# Designing a nanobody against a DUF3761 domain-containing protein

The target is a bacterial DUF3761 domain-containing protein.

Target sequence: MSVAAQTPAAQPVAKQGACPSGYHSSGNYCTPSSANARFALPHVGSCPSGYHTSGAYCLASSGGAKAAIVKSGSCPSGYHTSGAYCLRN

Starting nanobody, numbered sequentially along the chain: EVQLVESGGGLVQTGDSLRLSCAASGSTSDIFAMAWFRQAPGKQRELVARVYSDGTTEYADFAKVRFTISRDTAKQTVYLQMSSLRPEDTAVYYCAVYRFVDVYWGQGTQVTVSS

Folding the sequences together gives this model.
């Protein structure tokens, strides 16, 4: 496929209130429980390119979303800064 | 670029205890969670327990009383202590490690509990 980086599969995300669609609450995390779960980030700033705001989260939109993590200090190798997030290069 | 080595499986009898281990090596400094899953013949893989880097743990309902997950951060090793084993616990148990946006899986270790 000649698109940008593939959208990552849904994974546990730190819970910030109600969990995103397709996730269930598990302690301090929201955990994917449905094949329809989209990769989610905590909404801690403007959502990165390829994501949209959904409640307290940024959800990967179809196509084009790069893997991302919440920025904590410098971004790790293989990622670059994008606002409050590190995006995979 | 995370390698996982599972051990501790085997054949045991109803009521026995067993401790599974999973050692992570390679690029382990940014692991945020480690987990055990299991898959019985003809069933879907299911979460048994997960432990997060902040020490938070979670358990499937069937595991809450009888199983304990723990992590040795110095060794980057996750353990599953299983007590009061029953035949329905028979499955292949898989270690999973979460690093950044990636999930790494072990090869699985067979646990068989006879009547």
């Amino acid at each position: 496929m000649s698109v940008a980086a593939q959208t990552p599969a849904a994974q546990p995300v730190a819970k910030q209130g109600a969990c995103p669609s397709g996730y269930h609450s598990s302690g301090n995390y929201c955990t994917p429980s449905s094949a329809n779960a989209r990769f989610a980030l905590p909404h801690v700033g403007s959502c990165p390119s390829g994501y949209h705001t959904s409640g307290a989260y940024c959800l990967a939109s179809s196509g084009g979303a790069k893997a991302a993590i919440v920025k904590s200090g410098s971004c790790p190798s293989g990622y670059h800064t994008s606002g409050a997030y590190c995006l995979r290069n | 670029e995370v390698q996982l080595v599972e051990s501790g499986g085997g054949l045991v009898q109803t009521g026995d205890s067993l401790r599974l281990s999973c050692a992570a090596s390679g690029s382990t400094s940014d692991i945020f969670a480690m987990a055990w899953f299991r898959q019985a013949p003809g069933k879907q893989r299911e979460l048994v327990a997960r432990v997060y880097s902040d020490g938070t743990t979670e358990y499937a309902d069937f595991a809450k009383v009888r199983f304990t997950i723990s992590r040795d951060t110095a060794k980057q090793t996750v353990y599953l202590q299983m007590s009061s084993l029953r035949p329905e616990d028979t499955a292949v148990y898989y270690c999973a490690v979460y690093r950044f946006v990636d999930v790494y899986w072990g090869q699985g270790t067979q646990v068989t509990v006879s009547s």

Every structure and every effect of a sequence change described here is a computed prediction, not a measurement.

## The binder's CDR2 and CDR3 loops

Problem: With the starting design as the current lead, what happens with alanine in place of Tyr98, in the binder's CDR3?

Solution: The modelled interaction gets weaker. Tyr98 packs against the target's Pro12, whereas the variant cannot be placed reliably. Aromatic rings stack well on proline, and a methyl group probably offers too little surface.

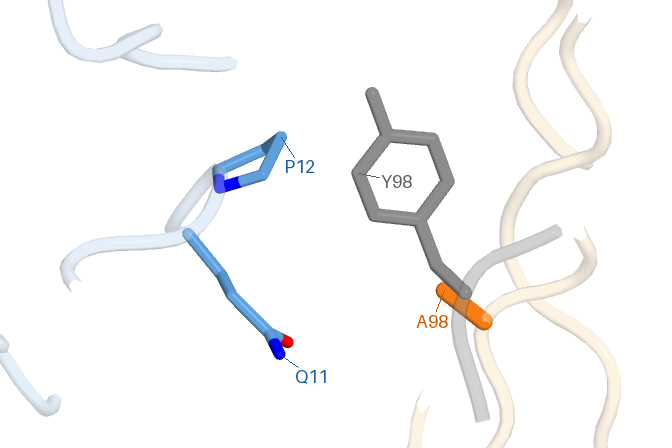
Alanine in place of Tyr98 near Gln11 and Pro12, with the old side chain gray, the new one orange and target residues blue. Dashes in these pictures mark polar contacts in a single prediction; a bond that most other predictions lack is treated as absent in the text.

Problem: How does the binder fare with tryptophan in place of Tyr52, in CDR2?

Solution: Predicted binding weakens. Tyr52 rests against the target's Pro12 and Tyr29. The variant's position is uncertain, but a double ring may be too large here.

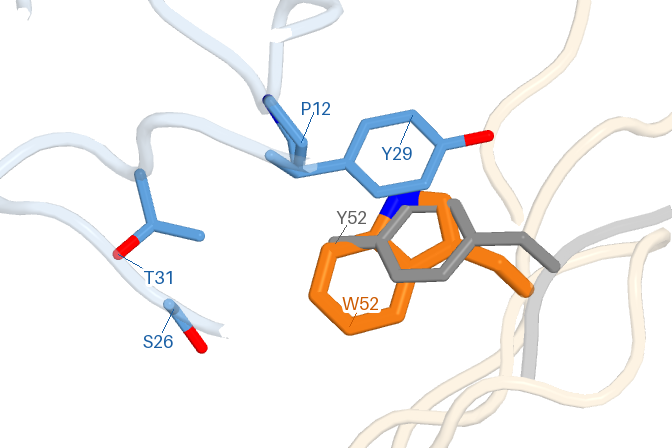
Tryptophan in place of Tyr52, with the target's Pro12, Tyr29 and Thr31.

Problem: What about isoleucine in place of Arg50, also in CDR2?

Solution: The result is a weaker modelled interaction, with no dependable pose. Arg50 lies against the target's Pro12 without forming a salt bridge, so its long reach may be what isoleucine lacks.

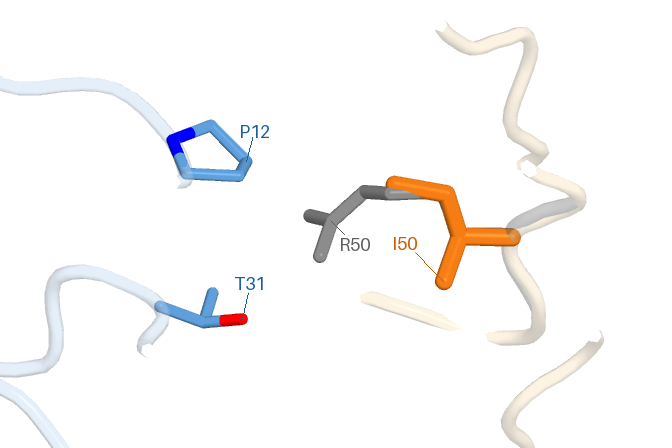
Isoleucine in place of Arg50, overlaid on the earlier pose, with the target's Pro12 and Thr31.

Problem: What does phenylalanine in place of Val101 do in CDR3?

Solution: It weakens the modelled interaction. Val101 touches the target's Phe39 and Ala67, and its backbone hydrogen-bonds to the target's Gln11. No clear arrangement emerges for the variant, perhaps because the ring does not fit.

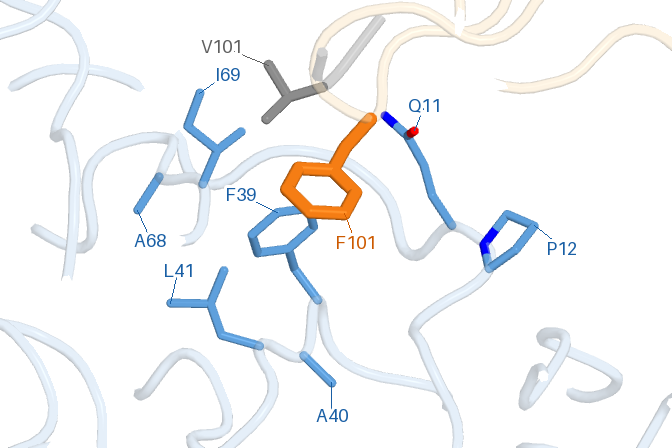
Phenylalanine in place of Val101, overlaid on the earlier pose, with the target's Gln11, Phe39 and Ala68.

Problem: Next door, what follows from glutamine in place of Phe100?

Solution: Binding is predicted to be weaker, and the pose becomes uncertain. Phe100 covers the target's Ile69 and Pro76, a nonpolar patch that probably suits a ring better than a polar amide.

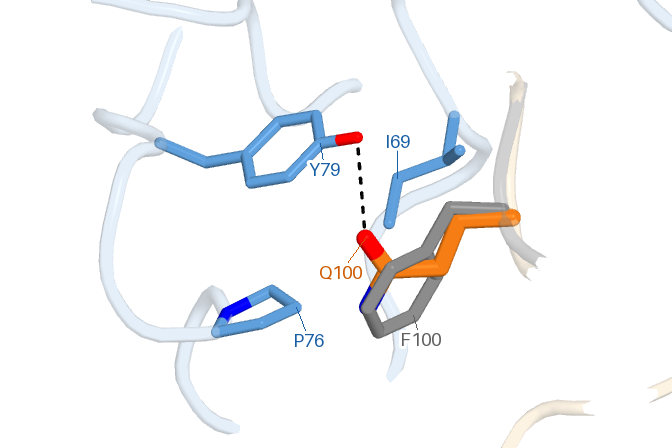
Glutamine in place of Phe100, with the target's Ile69, Pro76 and Tyr79.

Problem: And phenylalanine in place of Val103, further along CDR3?

Solution: The modelled interaction weakens, so the starting design remains the current lead. Val103 packs against the target's Gln11. The variant has no trustworthy placement, and that contact alone does not explain why.

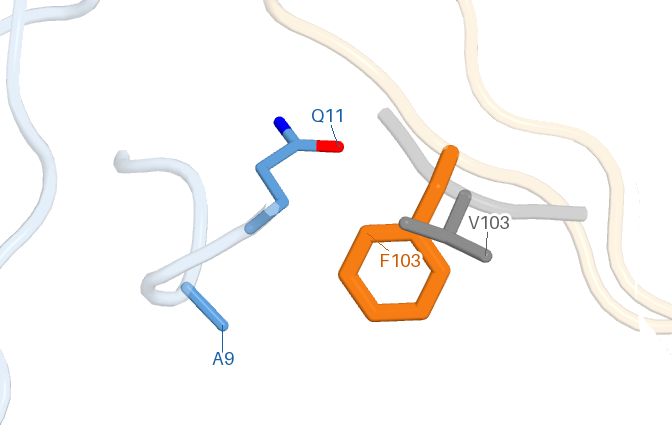
Phenylalanine in place of Val103, with the target's Ala9 and Gln11.

## Within CDR2

Problem: What happens with phenylalanine in place of the binder's Tyr52?

Solution: The modelled interaction gets stronger, and this variant becomes the current lead. The ring still packs on the target's Pro12 and Tyr29, while the binder's Glu58 gains a hydrogen bond to the target's Thr31. Removing the hydroxyl may let neighbouring groups settle more favorably without sacrificing the ring.

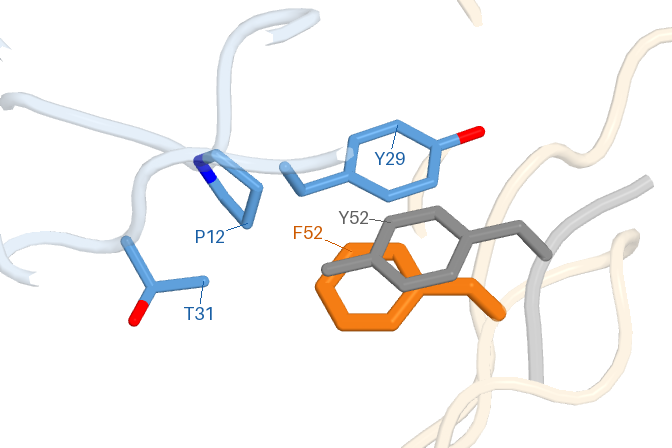
Phenylalanine in place of Tyr52, with the target's Pro12, Tyr29 and Thr31.

Problem: What is the effect of glutamine in place of Thr56?

Solution: The modelled interaction is about unchanged, so Thr56 stays. Glutamine keeps threonine's contact with the target's Gly27 and adds a hydrogen bond to the backbone of the target's Asn28. Meanwhile the binder's Asp54 loses its hydrogen bond to Asn28 and leans on the target's Tyr29. Gains and losses appear to cancel.

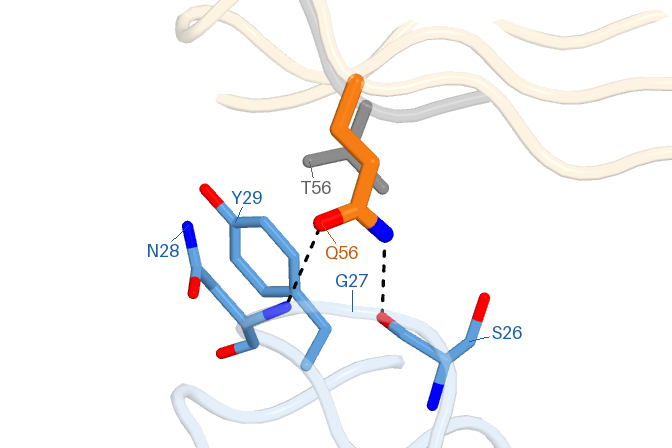
Glutamine in place of Thr56, with the target's Gly27, Asn28 and Tyr29.

## Across CDR3 and CDR2

Problem: How does the current lead respond to tryptophan in place of both Val101 and Asp102?

Solution: The modelled interaction becomes much weaker, with no reliable pose. The pair adds bulk where Val101 meets the target's Phe39 and Ala67, and removes the charge that pairs Asp102 with the target's Arg88. Either replacement could be responsible.

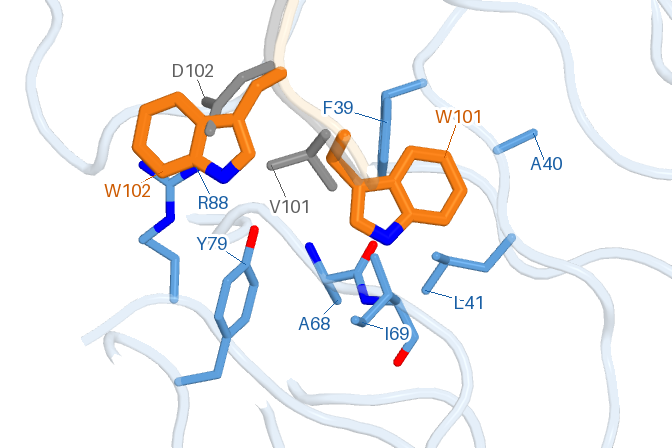
Tryptophan in place of Val101 and Asp102, overlaid on the earlier pose, with the target's Phe39, Tyr79 and Arg88.

Problem: What comes of serine in place of Phe52, in CDR2?

Solution: Predicted binding weakens sharply, and the binder cannot be positioned with confidence. Small, polar serine presumably cannot cover the target's Pro12 and Tyr29 as the ring does.

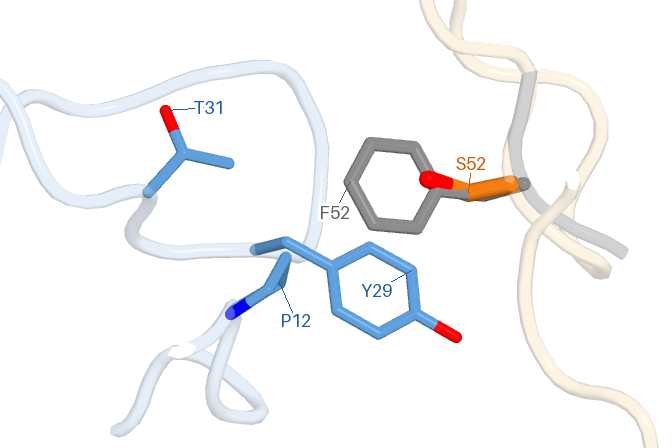
Serine in place of Phe52, overlaid on the earlier pose, with the target's Pro12 and Tyr29.

Problem: What about methionine in place of Asp54, in CDR2, together with threonine in place of Val103, in CDR3?

Solution: Together they weaken the modelled interaction and leave the pose in doubt. Asp54 hydrogen-bonds to the target's Asn28, a role methionine is poorly suited to, while Val103 only grazes the target's Gln11. This trial cannot separate the two effects.

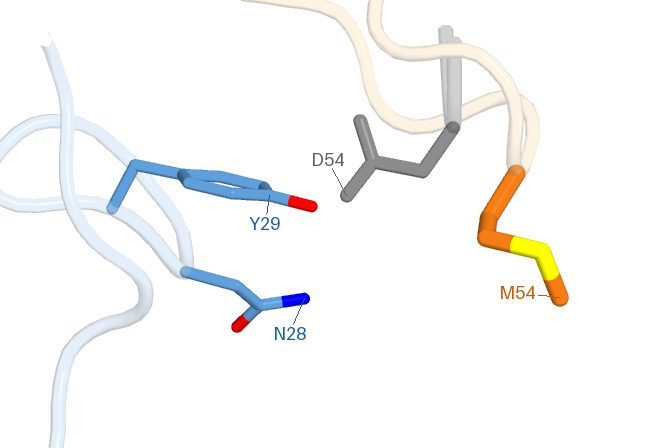
Methionine in place of Asp54, with the target's Asn28 and Tyr29.

Problem: What does tyrosine in place of Asp102 do on its own?

Solution: A far weaker modelled interaction results, without a settled pose. Neutral tyrosine cannot reproduce aspartate's salt bridge to the target's Arg88. Tryptophan here also belonged to a much weaker variant, which suggests that a compact acid matters.

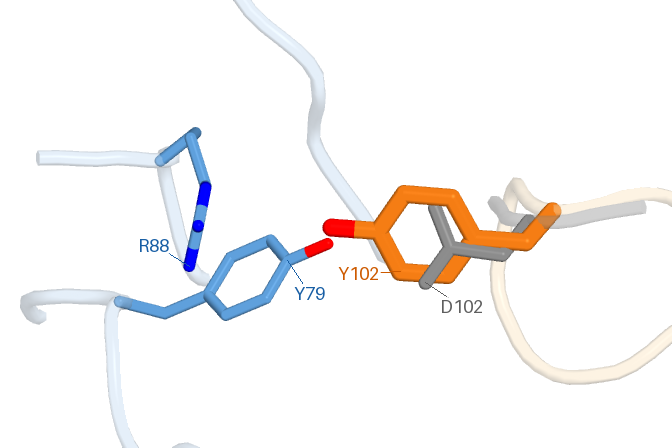
Tyrosine in place of Asp102, with the target's Tyr79 and Arg88.

Problem: How does tryptophan in place of Phe52 fare alongside isoleucine in place of Val101?

Solution: The modelled interaction gets much weaker, and the placement is unreliable. Both replacements add bulk, one by the target's Pro12 and Tyr29, the other by its Phe39 and Ala67. Tryptophan here has already weakened the starting design, so isoleucine's share is unknown.

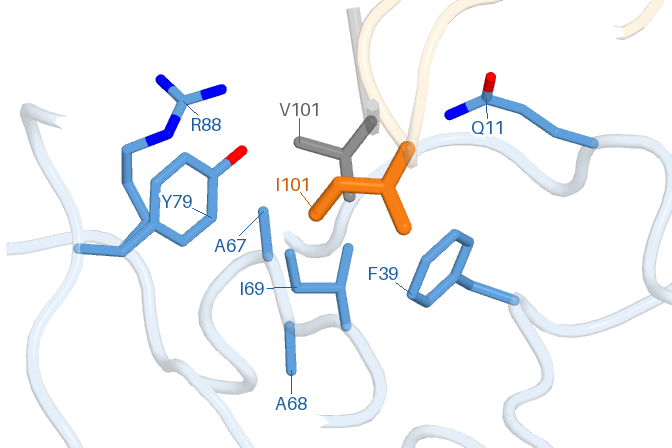
Isoleucine in place of Val101, with the target's Gln11, Phe39 and Ala67.

## The aromatic residues of CDR3 and CDR1

Problem: What happens with tryptophan in place of Tyr98, in the binder's CDR3?

Solution: The modelled interaction strengthens, and Trp98 joins Phe52 in the current lead. The larger ring reaches the target's Gln11 as well as Pro12. The binder's Phe32 now touches Pro12, its Phe100 meets the target's Tyr79, and the backbone hydrogen bond to Gln11 passes from Val101 to Phe100. Given the result with alanine, this position seems to reward a broad side chain.

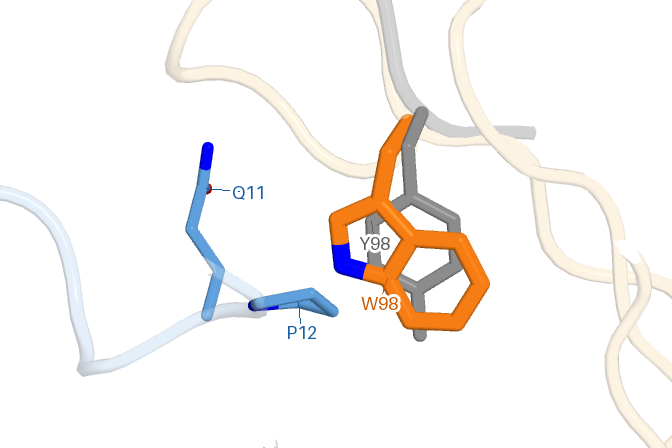
Tryptophan in place of Tyr98, with the target's Gln11 and Pro12.

Problem: And tryptophan in place of Phe32, in CDR1?

Solution: Predicted binding grows stronger, and Trp32 is carried forward. Like phenylalanine, it packs on the target's Pro12, perhaps covering it more fully. The backbone bond to the target's Gln11 returns from Phe100 to Val101, Trp98 leaves Pro12, and the binder's Glu58 loses a hydrogen bond to the target's His24. The contacts alone do not explain the gain.

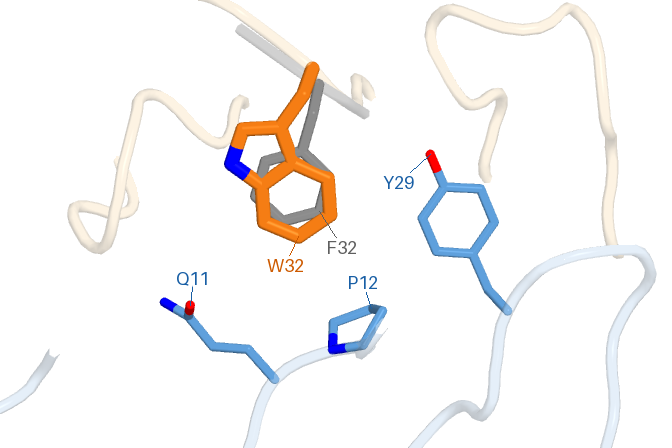
Tryptophan in place of Phe32, with the target's Gln11, Pro12 and Tyr29.

## Where CDR2 and CDR3 meet the target's strands

Problem: What follows from aspartate in place of Glu58, in CDR2, with phenylalanine in place of Val103, in CDR3?

Solution: The modelled interaction is much weaker. Glu58 hydrogen-bonds to the target's Ser26 and Thr31, while the shorter aspartate only rests against Ser26. Phe103 makes no lasting contact where valine brushed the target's Gln11. Lost reach is a plausible cause, but Phe103 alone weakened the starting design, so both may contribute.

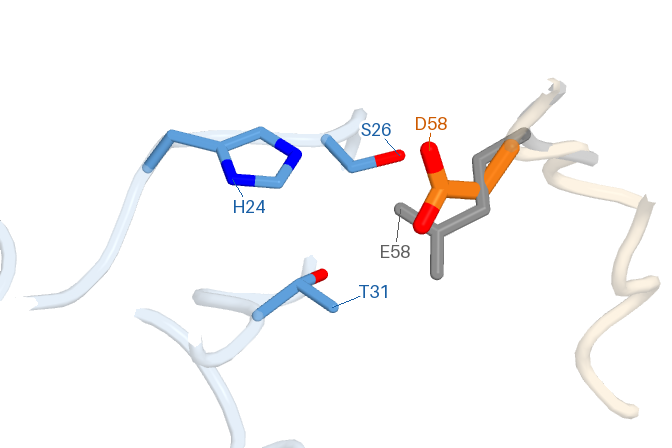
Aspartate in place of Glu58, with the target's His24, Ser26 and Thr31.

Problem: What about histidine in place of Thr56, together with alanine in place of Val101?

Solution: The pair makes the modelled interaction stronger, and both enter the current lead. Thr56 only skims the target, whereas His56 packs on the target's Ser26 and Gly27 and hydrogen-bonds to Ser26 and the Gly27 backbone. The binder's Glu58 stops packing on Ser26.

Ala101 keeps valine's contacts with the target's Ala67 and Ala68, adds packing on its Tyr79, and trades the backbone bond to Gln11 for one to Tyr79. The binder's Asp102 also gains a hydrogen bond to Tyr79. A smaller residue may let CDR3 sit closer, but neither replacement can be credited alone.

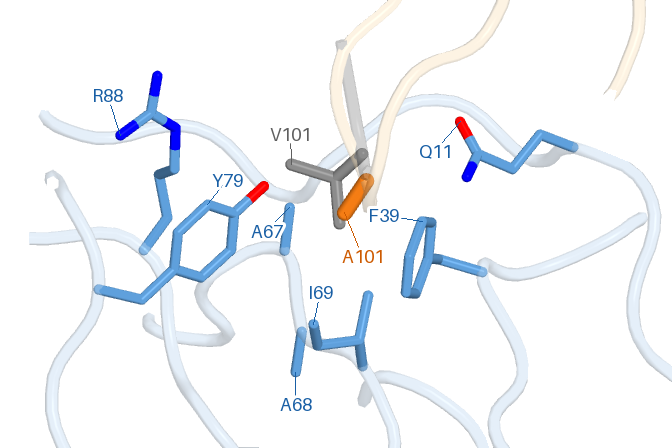
Alanine in place of Val101, with the target's Ala67, Ala68 and Tyr79.

Problem: How does CDR2 respond to asparagine in place of Arg50, with glycine in place of Ser53?

Solution: The modelled interaction weakens greatly. Asn50 gives up arginine's packing on the target's Pro12 and only brushes its Thr31, although the binder's Trp98 regains Pro12. Neither serine nor glycine at 53 contacts the target consistently. Shortening residue 50 may be costly, as isoleucine suggested, but glycine could also loosen the loop.

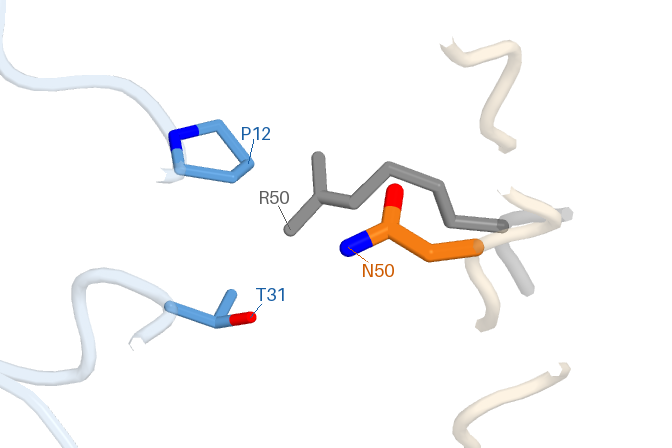
Asparagine in place of Arg50, with the target's Pro12 and Thr31.

Problem: In the current lead, what does tryptophan in place of Phe52 do alone?

Solution: It makes the modelled interaction far weaker. Trp52 keeps the packing on the target's Pro12 and Tyr29 and extends to its Thr31. However, the binder's Arg50 no longer packs on Pro12, nor its Glu58 on Thr31. The larger ring seems to win its contact by displacing its neighbours.

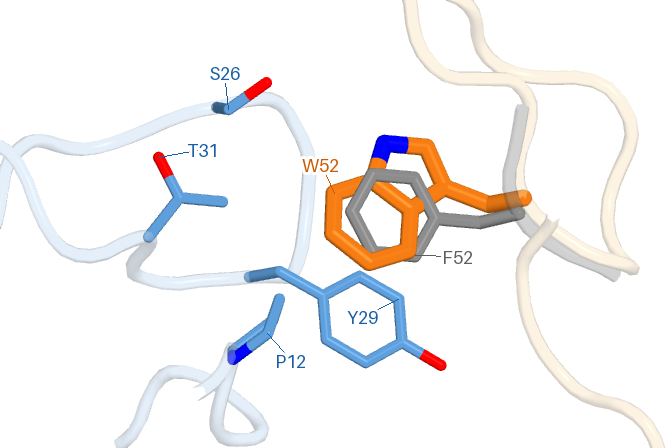
Tryptophan in place of Phe52, with the target's Pro12, Tyr29 and Thr31.

## What this target wants from a binder

The best design carries Trp32, Phe52, His56, Trp98 and Ala101. Its interface is predicted with confidence, and its modelled interaction is far stronger than that of the starting design.

Final sequence: EVQLVESGGGLVQTGDSLRLSCAASGSTSDIWAMAWFRQAPGKQRELVARVFSDGHTEYADFAKVRFTISRDTAKQTVYLQMSSLRPEDTAVYYCAVWRFADVYWGQGTQVTVSS

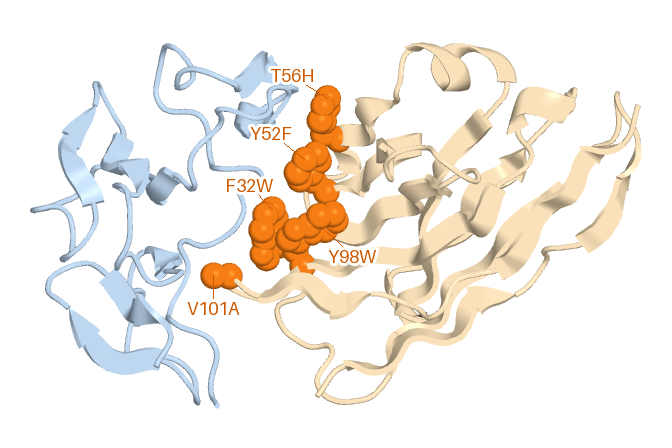
The final complex, with the target pale blue, the binder pale orange and the side chains that differ from the start as orange spheres.

The predictions favor aromatic cover for the target's Pro12 and Tyr29, supplied by the binder's Trp32 and Phe52, with the long Arg50 also on Pro12 and Trp98 against the target's Gln11. Ring size depends on position: tryptophan suits 32 and 98, while 52 prefers phenylalanine.

Along the target's Ser26 to Thr31 stretch, they favor hydrogen-bonding side chains with enough reach, namely the binder's Asp54, His56 and Glu58. In CDR3, they favor a nonpolar ring at 100 for the target's Ile69, Pro76 and Tyr79, a small residue at 101, and aspartate at 102 for the target's Arg88. The support for Asp54, His56, Glu58 and Ala101 comes from paired replacements and is less certain.

The predictions discourage tryptophan or serine at the binder's position 52, shorter side chains at 50, alanine at 98, glutamine at 100, bulky rings at 101 and 103, and loss of the acid at 102.